Student: What kind of surface does this antibody Fv cover on its target, a TfoX N-terminal domain-containing protein?

The target sequence is: MAYDEELADRVRALLEDEPGWAEKKMFGRLVFLLDGNMAVGVSGEALMVRLPADEGEDALAEPGARPADMAGRPMKGWLLVDPPGLEKAEDLRRWVGRGAAFARTFPPK

The starting Fv is: VH: QVQLVQSGAEVKKPGASVKVSCKAFGYIFDDHIHHWVRQAPGQGLEWVGWIFAEPDVIKYAQKFQGRVTMTRDTSISTAYMELSRLRSDDTAVYYCARDEGEHDEFVIDVWGQGTMVTVSS VL: DIQMTQSPSSVSASVGDRVTIACRASQDISNYLNWYQQRPGKAPQLLIYAADKLQSGVPSRFSGSGSGTDFTLTINSLQPEDFATYYCQQVKDYPLTFGGGTKLEIK

The predicted pose of the binder on its target:
């Protein structure tokens, strides 16, 4: 699986000034971390976002959002946002901000 | 140094269960898929499944679905595989192994020493 | 399930020889194929990933080639420590099946 480099660049621009940010390539995806905790990623043309399970369930109603999976299995706490949900820069910033905020709730790794 | 250390050999009777542990050293356990692969005496390798701690995802080979349970304890960097309703043809060395994770394919790069499970009456 | 057929099942060769081991997939697996070496009494060790990419620390006398359904592991200038069983594994689709193995014996 590959990831869209233009989307990755847009996400990086939003996170590169955050303390403790890093990126890691994982299984054809690009994952962004804050103090070692996964926050968001890029899978194909979609943004992967990590949210609390109940908040993530509610977020599935938002434009472009759908459940994330790995090998046909649900990735609990993760969802995908397709390009229609990322069309405006403000929408991308909002999604990335949500993932970053959740990542900050975990102890640094 | 990156290392996987497995629990010791087990002898079981048919119908019992076995649980094998696999402790990781020298890397962040949560960031990697861990595979389980078995090898019957004198035979080839057979993939059993894998577990990923974060995200919390598990995949079993269909052959073992319903008999295998893979779990983990991230606080001690340990993966577990439990196989139930054992039969004599489950006699094998059971390996845990790390997936490298930096590629867009599965690449099993580090293997535990193996755990011999013998099932006999 | 994707079946992986290795040939030959065993081979005897001398130090210095060139040895070729074949692996055939029952359907197209692109380059999603790995090769492993297993010395007697030891766990497998990764040699080649993505059909032709050499794992770090593996001697350059090992090489892999192929794509689609037909794959080859080649050992140039066989050494005594290469006495082992060699396995291919497809990682395209579940279950992640291994070949039956090729046992390499030194004459």
């Amino acid at each position: 699986m590959a990831y869209d480099e233009e989307l990755a660049d847009r996400v990086r621009a939003l996170l590169e000034d955050e303390p403790g940010w890093a990126e890691k390539k994982m299984f054809g995806r690009l994952v962004f971390l804050l103090d070692g905790n996964m926050a968001v990623g890029v899978s194909g043309e979609a943004l992967m976002v990590r949210l609390p399970a109940d908040e993530g369930e509610d977020a599935l109603a938002e434009p472009g959002a759908r459940p994330a999976d790995m090998a046909g299995r649900p990735m609990k706490g993760w969802l995908l946002v397709d390009p229609p949900g990322l069309e405006k820069a403000e929408d991308l910033r909002r999604w990335v901000g949500r993932g970053a905020a959740f990542a900050r709730t975990f102890p640094p790794k | 140094q990156v290392q996987l250390v497995q629990s010791g050999a087990e002898v079981k009777k048919p119908g019992a269960s076995v649980k094998v542990s696999c402790k990781a050293f020298g890397y962040i356990f949560d960031d990697h898929i861990h595979h389980w692969v078995r090898q019957a005496p004198g035979q080839g390798l057979e993939w059993v499944g894998w577990i990923f701690a974060e995200p919390d995802v598990i995949k079993y080979a269909q052959k073992f679905q319903g008999r295998v349970t893979m779990t983990r304890d991230t606080s001690i960097s340990t993966a577990y595989m439990e196989l139930s309703r054992l039969r004599s043809d489950d006699t094998a060395v059971y390996y845990c192994a790390r997936d490298e994770g930096e590629h867009d394919e599965f690449v099993i790069d580090v293997w535990g020493q193996g755990t011999m499970v013998t099932v006999s009456s | 399930d994707i079946q992986m057929t290795q040939s030959p099942s065993s081979v005897s060769a001398s130090v210095g020889d060139r040895v070729t081991i074949a692996c055939r997939a029952s359907q197209d697996i692109s380059n999603y194929l790995n090769w492993y070496q297993q010395r007697p009494g030891k766990a497998p060790q990764l040699l080649i990933y993505a059909a032709d990419k050499l794992q770090s620390g593996v001697p350059s006398r090992f090489s892999g080639s192929g794509s689609g359904t037909d794959f080859t592991l080649t050992i140039n200038s066989l050494q005594p420590e290469d006495f082992a069983t060699y396995y291919c594994q497809q990682v395209k689709d579940y279950p992640l099946t291994f070949g039956g193995g090729t046992k390499l014996e030194i004459k």

Tutor: The site spans several strands and their neighbouring loops, where methionines and a few aromatic side chains lie among lysines and arginines. All the structures and binding effects we discuss are computed, not measured. Residues are numbered sequentially along each chain, without an antibody numbering scheme.

Student: What does heavy-chain E102Y, in CDR-H3, do?

Tutor: It ranks lower than the starting design, which remains the current lead. An acid gives way to an aromatic ring, but neither Fv is placed reliably on the target, so no contact explains the drop.

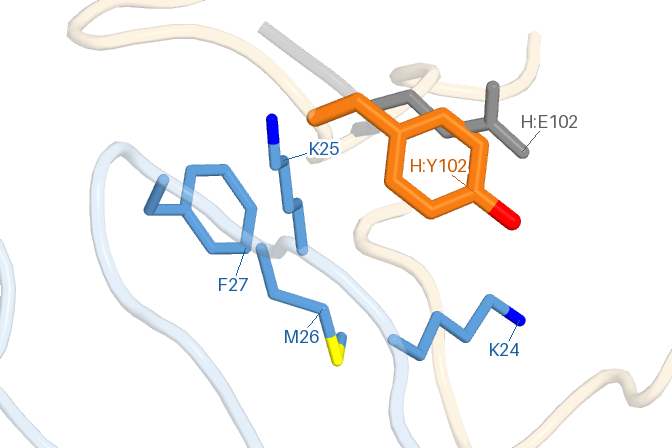
Heavy-chain E102Y, with the old side chain in gray, the new one in orange, and target K24, K25, M26 and F27 in blue. Dashes in these pictures mark polar contacts in a single prediction; a bond that most other predictions lack is treated as absent in the text.

Student: And heavy-chain D99V, in the same loop?

Tutor: The ranking hardly moves, and the replacement is not kept. Valine removes a charge and adds a branched hydrophobic group, while the binding mode stays uncertain.

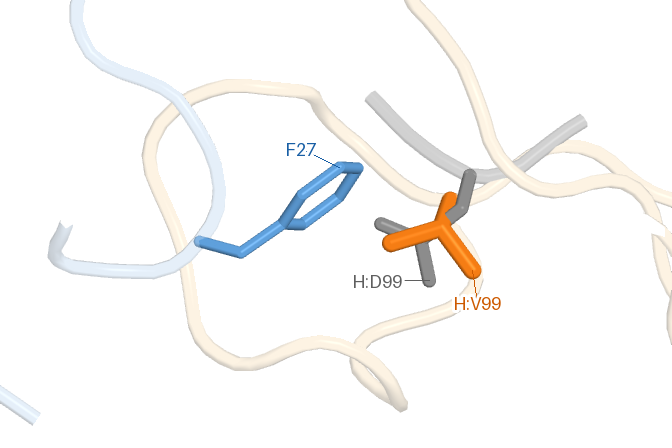
Heavy-chain D99V beside target F27.

Student: How does heavy-chain E54L fare in CDR-H2?

Tutor: It underperforms in silico. The carboxylate may offer something that leucine cannot, though there is no dependable complex to check that against.

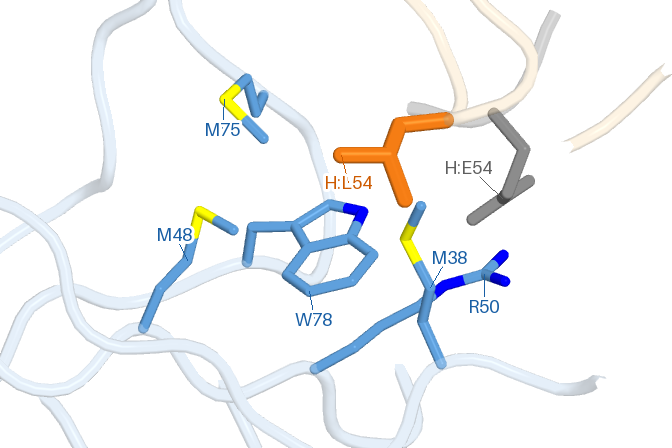
Heavy-chain E54L with target M38, M48, R50, M75 and W78.

Student: What about heavy-chain D30S, in CDR-H1?

Tutor: Predicted affinity decreases. Serine is still polar but has no charge, so the acid may matter here, an inference from chemistry alone.

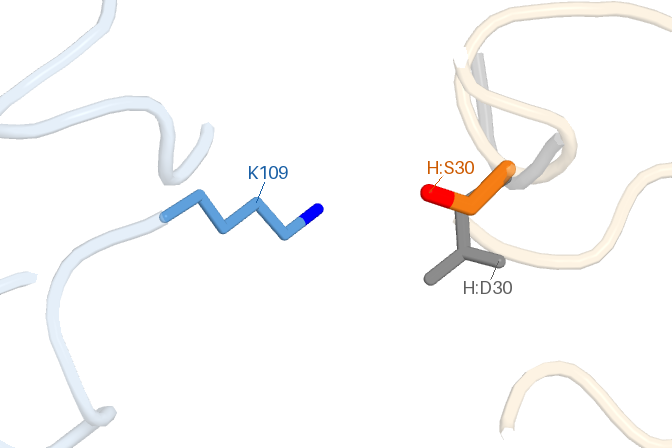
Heavy-chain D30S and target K109.

Student: What happens with heavy-chain V57E, in CDR-H2?

Tutor: This variant ranks worse than the start. Its placement is unresolved, but the position perhaps suits a small hydrophobic side chain better than a charged one.

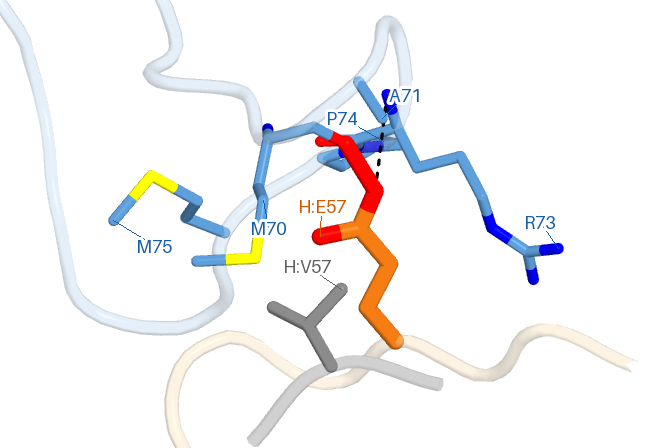
Heavy-chain V57E with target M70, A71, R73, P74 and M75.

Student: And heavy-chain W50Q, also in CDR-H2?

Tutor: It ranks lower. Glutamine lacks the broad packing face of an indole, although the uncertain structures cannot show what is lost.

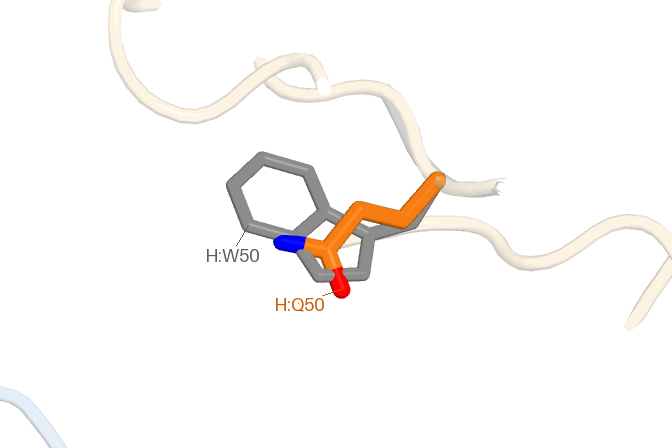
Heavy-chain W50Q, with the old binder laid onto the new pose and no target residue close enough to draw.

Student: How about heavy-chain D31F, in CDR-H1?

Tutor: That underperforms the start in silico. A purely hydrophobic ring replaces a short acid, and without a trustworthy pose the reason stays open.

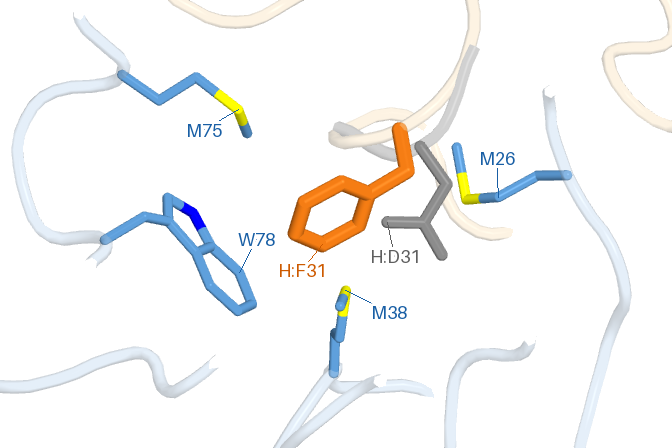
Heavy-chain D31F with target M26, M38, M75 and W78, the old binder laid onto the new pose.

Student: What comes of heavy-chain I33A, further along that loop?

Tutor: It ranks worse, so the starting design is still the current lead. Alanine removes most of the side chain, but there are no reliable contacts to connect that to the outcome.

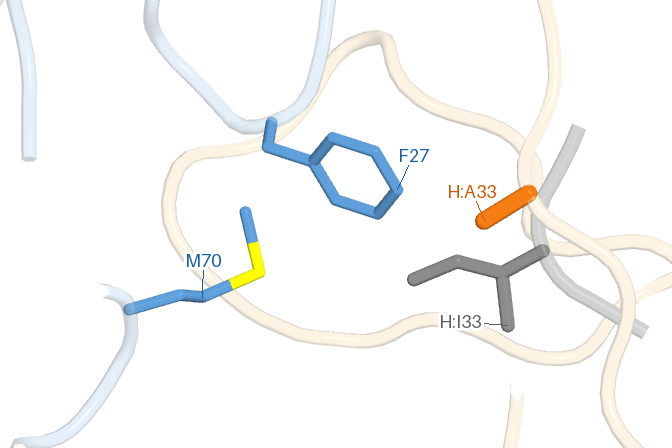
Heavy-chain I33A near target F27 and M70.

Student: What does heavy-chain D104K do in CDR-H3?

Tutor: It ranks higher and becomes the current lead. The Fv, previously hard to place, now has a well-defined predicted position on the target. Yet the lysine only grazes target A2, F27 and G28, so its contacts do not explain the gain. The reversed charge might favor a useful shape in this acidic loop.

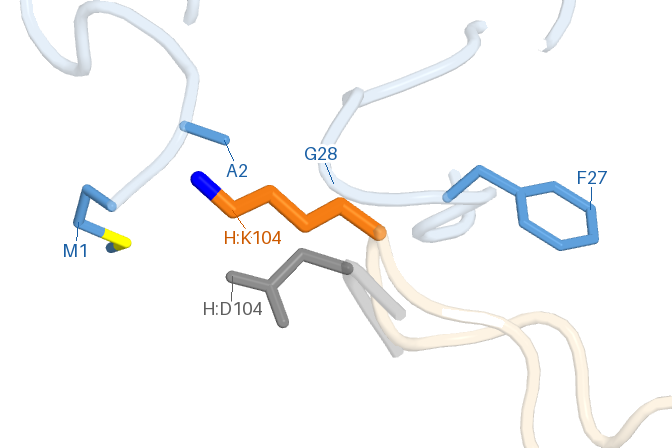
Heavy-chain D104K with target M1, A2, F27 and G28.

Student: With that lysine carried forward, what about heavy-chain I58A, in CDR-H2?

Tutor: Predicted affinity decreases. In the current lead, heavy-chain I58 hydrogen-bonds through its backbone to target R73, whereas the variant has no settled pose. Alanine has the same backbone atoms, so the isoleucine may act indirectly by supporting the loop.

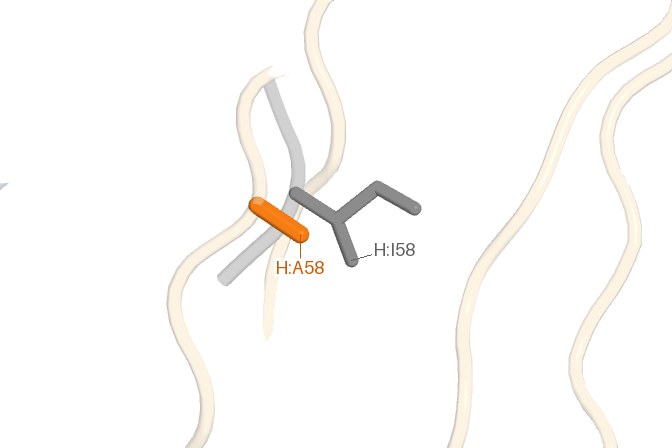
Heavy-chain I58A, with no target residue near enough to be shown.

Student: And heavy-chain E54W?

Tutor: It ranks below the current lead. The glutamate forms salt bridges with target R50 and K109, and with tryptophan the placement becomes uncertain. Since leucine also ranks lower here, the likely need is a negative charge to meet those basic residues.

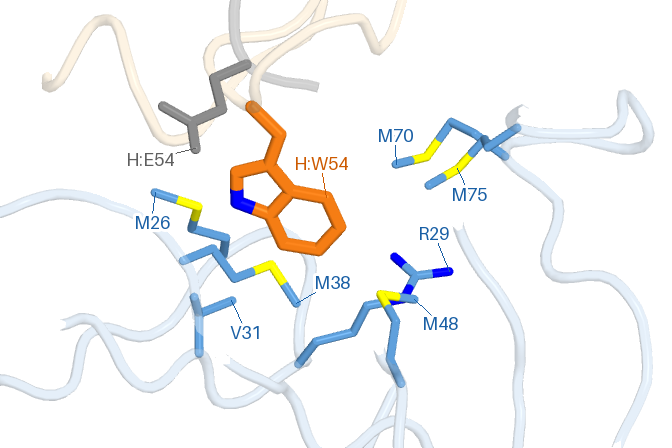
Heavy-chain E54W among target M26, R29, V31, M38, M48, M70 and M75.

Student: How does heavy-chain K104W compare?

Tutor: It underperforms in silico. The lysine's faint contact with target A2, F27 and G28 gives way to an unresolved complex. Simply being rid of the original aspartate therefore seems insufficient, and lysine's charge or flexibility may contribute.

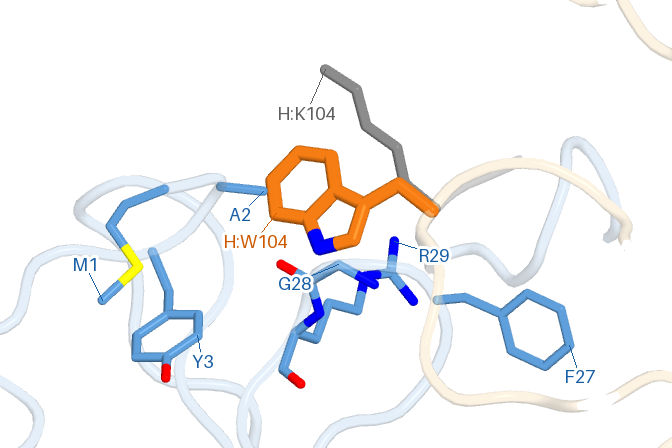
Heavy-chain K104W laid onto the earlier design's pose, with target M1, A2, Y3, F27, G28 and R29.

Student: What does heavy-chain W50Q do on the current lead?

Tutor: It ranks worse here too. This time the tryptophan can be seen resting against target A71 and R73, while the glutamine variant cannot be placed with confidence. Loss of that broad packing surface could account for both results.

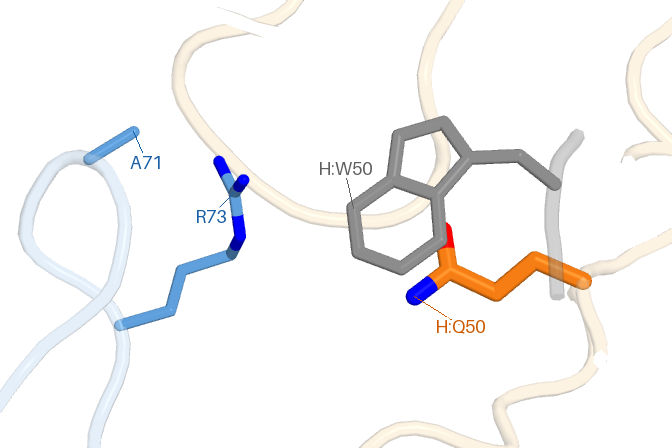
Heavy-chain W50Q beside target A71 and R73.

Student: And heavy-chain I33G?

Tutor: It ranks about level, and the current lead keeps its isoleucine. That side chain lies against target F27, whereas glycine makes no consistent contact and heavy-chain W50 meets the ring instead. The salt bridge from heavy-chain D30 to target K109 also disappears, as does the backbone hydrogen bond from heavy-chain I58 to target R73. The new packing may offset these losses, but alanine ranks lower in the starting background, so trimming this position is not always harmless.

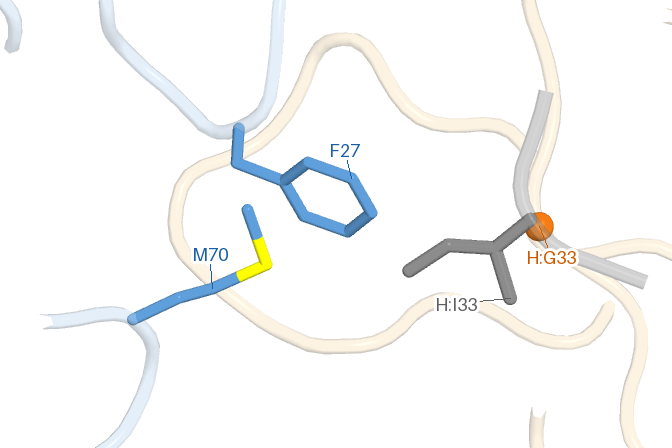
Heavy-chain I33G with target F27 and M70.

Student: What is the result of heavy-chain D31Y?

Tutor: Predicted affinity increases sharply, and this variant becomes the current lead. The aspartate touches target K24 and forms a salt bridge with it. Tyrosine gives up the bridge but still lies along K24, extends over target M26, L33 and M38, and hydrogen-bonds to the backbone of target G36. Elsewhere, heavy-chain F52 loses its contact with target M26.

Covering a hydrophobic patch while anchoring a polar tip seems to be worth more than the charge pair. The hydroxyl might explain why tyrosine helps where phenylalanine does not, but the phenylalanine variant also lacks heavy-chain K104, so the comparison does not isolate it.

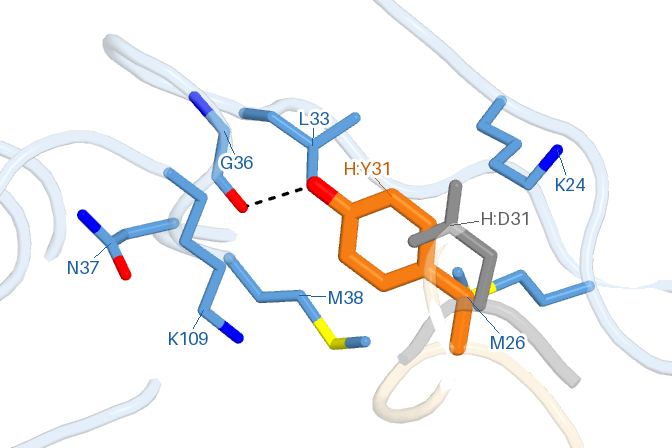
Heavy-chain D31Y with target K24, M26, L33, G36, N37, M38 and K109.

Student: How does heavy-chain P55F fare, in CDR-H2?

Tutor: It outperforms the current lead in silico and is kept. Proline contacts only target M75, while phenylalanine retains that contact and reaches target M38, M48 and W78. Heavy-chain W50 and V57 also gain packing against target M70. Flexible methionines fit well around aromatic rings, which plausibly explains the gain, though removing proline may also let the loop adjust.

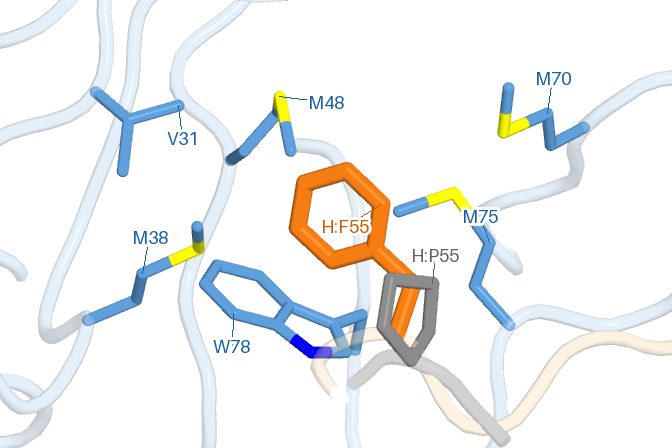
Heavy-chain P55F among target V31, M38, M48, M70, M75 and W78.

Student: Which design ranks best overall?

Tutor: The one carrying heavy-chain D31Y + P55F + D104K. It ranks far higher than the start, and its interface is predicted with confidence.

Its sequence is: VH: QVQLVQSGAEVKKPGASVKVSCKAFGYIFDYHIHHWVRQAPGQGLEWVGWIFAEFDVIKYAQKFQGRVTMTRDTSISTAYMELSRLRSDDTAVYYCARDEGEHKEFVIDVWGQGTMVTVSS VL: DIQMTQSPSSVSASVGDRVTIACRASQDISNYLNWYQQRPGKAPQLLIYAADKLQSGVPSRFSGSGSGTDFTLTINSLQPEDFATYYCQQVKDYPLTFGGGTKLEIK

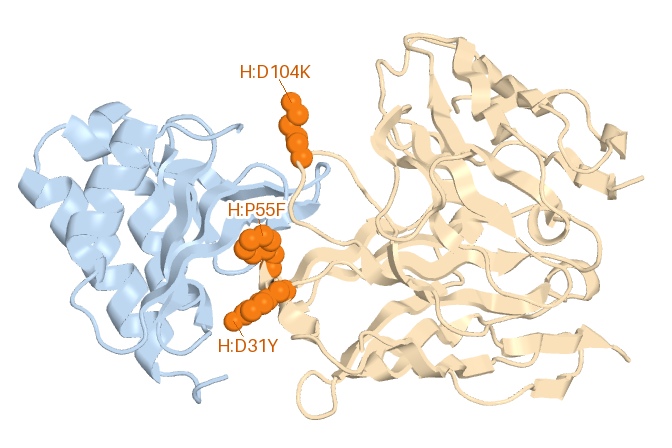
The whole final complex, with the target in pale blue, the binder in pale orange, and side chains that differ from the start as orange spheres.

Student: So what does this target want from a binder?

Tutor: The predictions favor aromatic rings on its methionine-rich strands. Heavy-chain Y31 covers target M26, L33 and M38 and adds a hydrogen bond, while heavy-chain F55 meets target M38, M48, M75 and W78. Heavy-chain W50, F52 and V57 extend the hydrophobic contact over target M70, and light-chain Y94 touches target A71.

Target F27 is surrounded by heavy-chain I33, F52, D99 and F106, and its backbone hydrogen-bonds to that of heavy-chain G101. For charge, the predictions favor acids at heavy-chain 30 and 54, both pairing with target K109 and the latter also with target R50. They also prefer lysine at heavy-chain 104, despite its slight contact.

The changes they disfavor are removing those two acids, swapping heavy-chain W50 for glutamine, putting an acid at heavy-chain 57 and shortening heavy-chain I58. Aromatic bulk also needs the right place: tryptophan at heavy-chain 54 or 104 lowers predicted affinity, while the rings that raise it reach the target's methionines.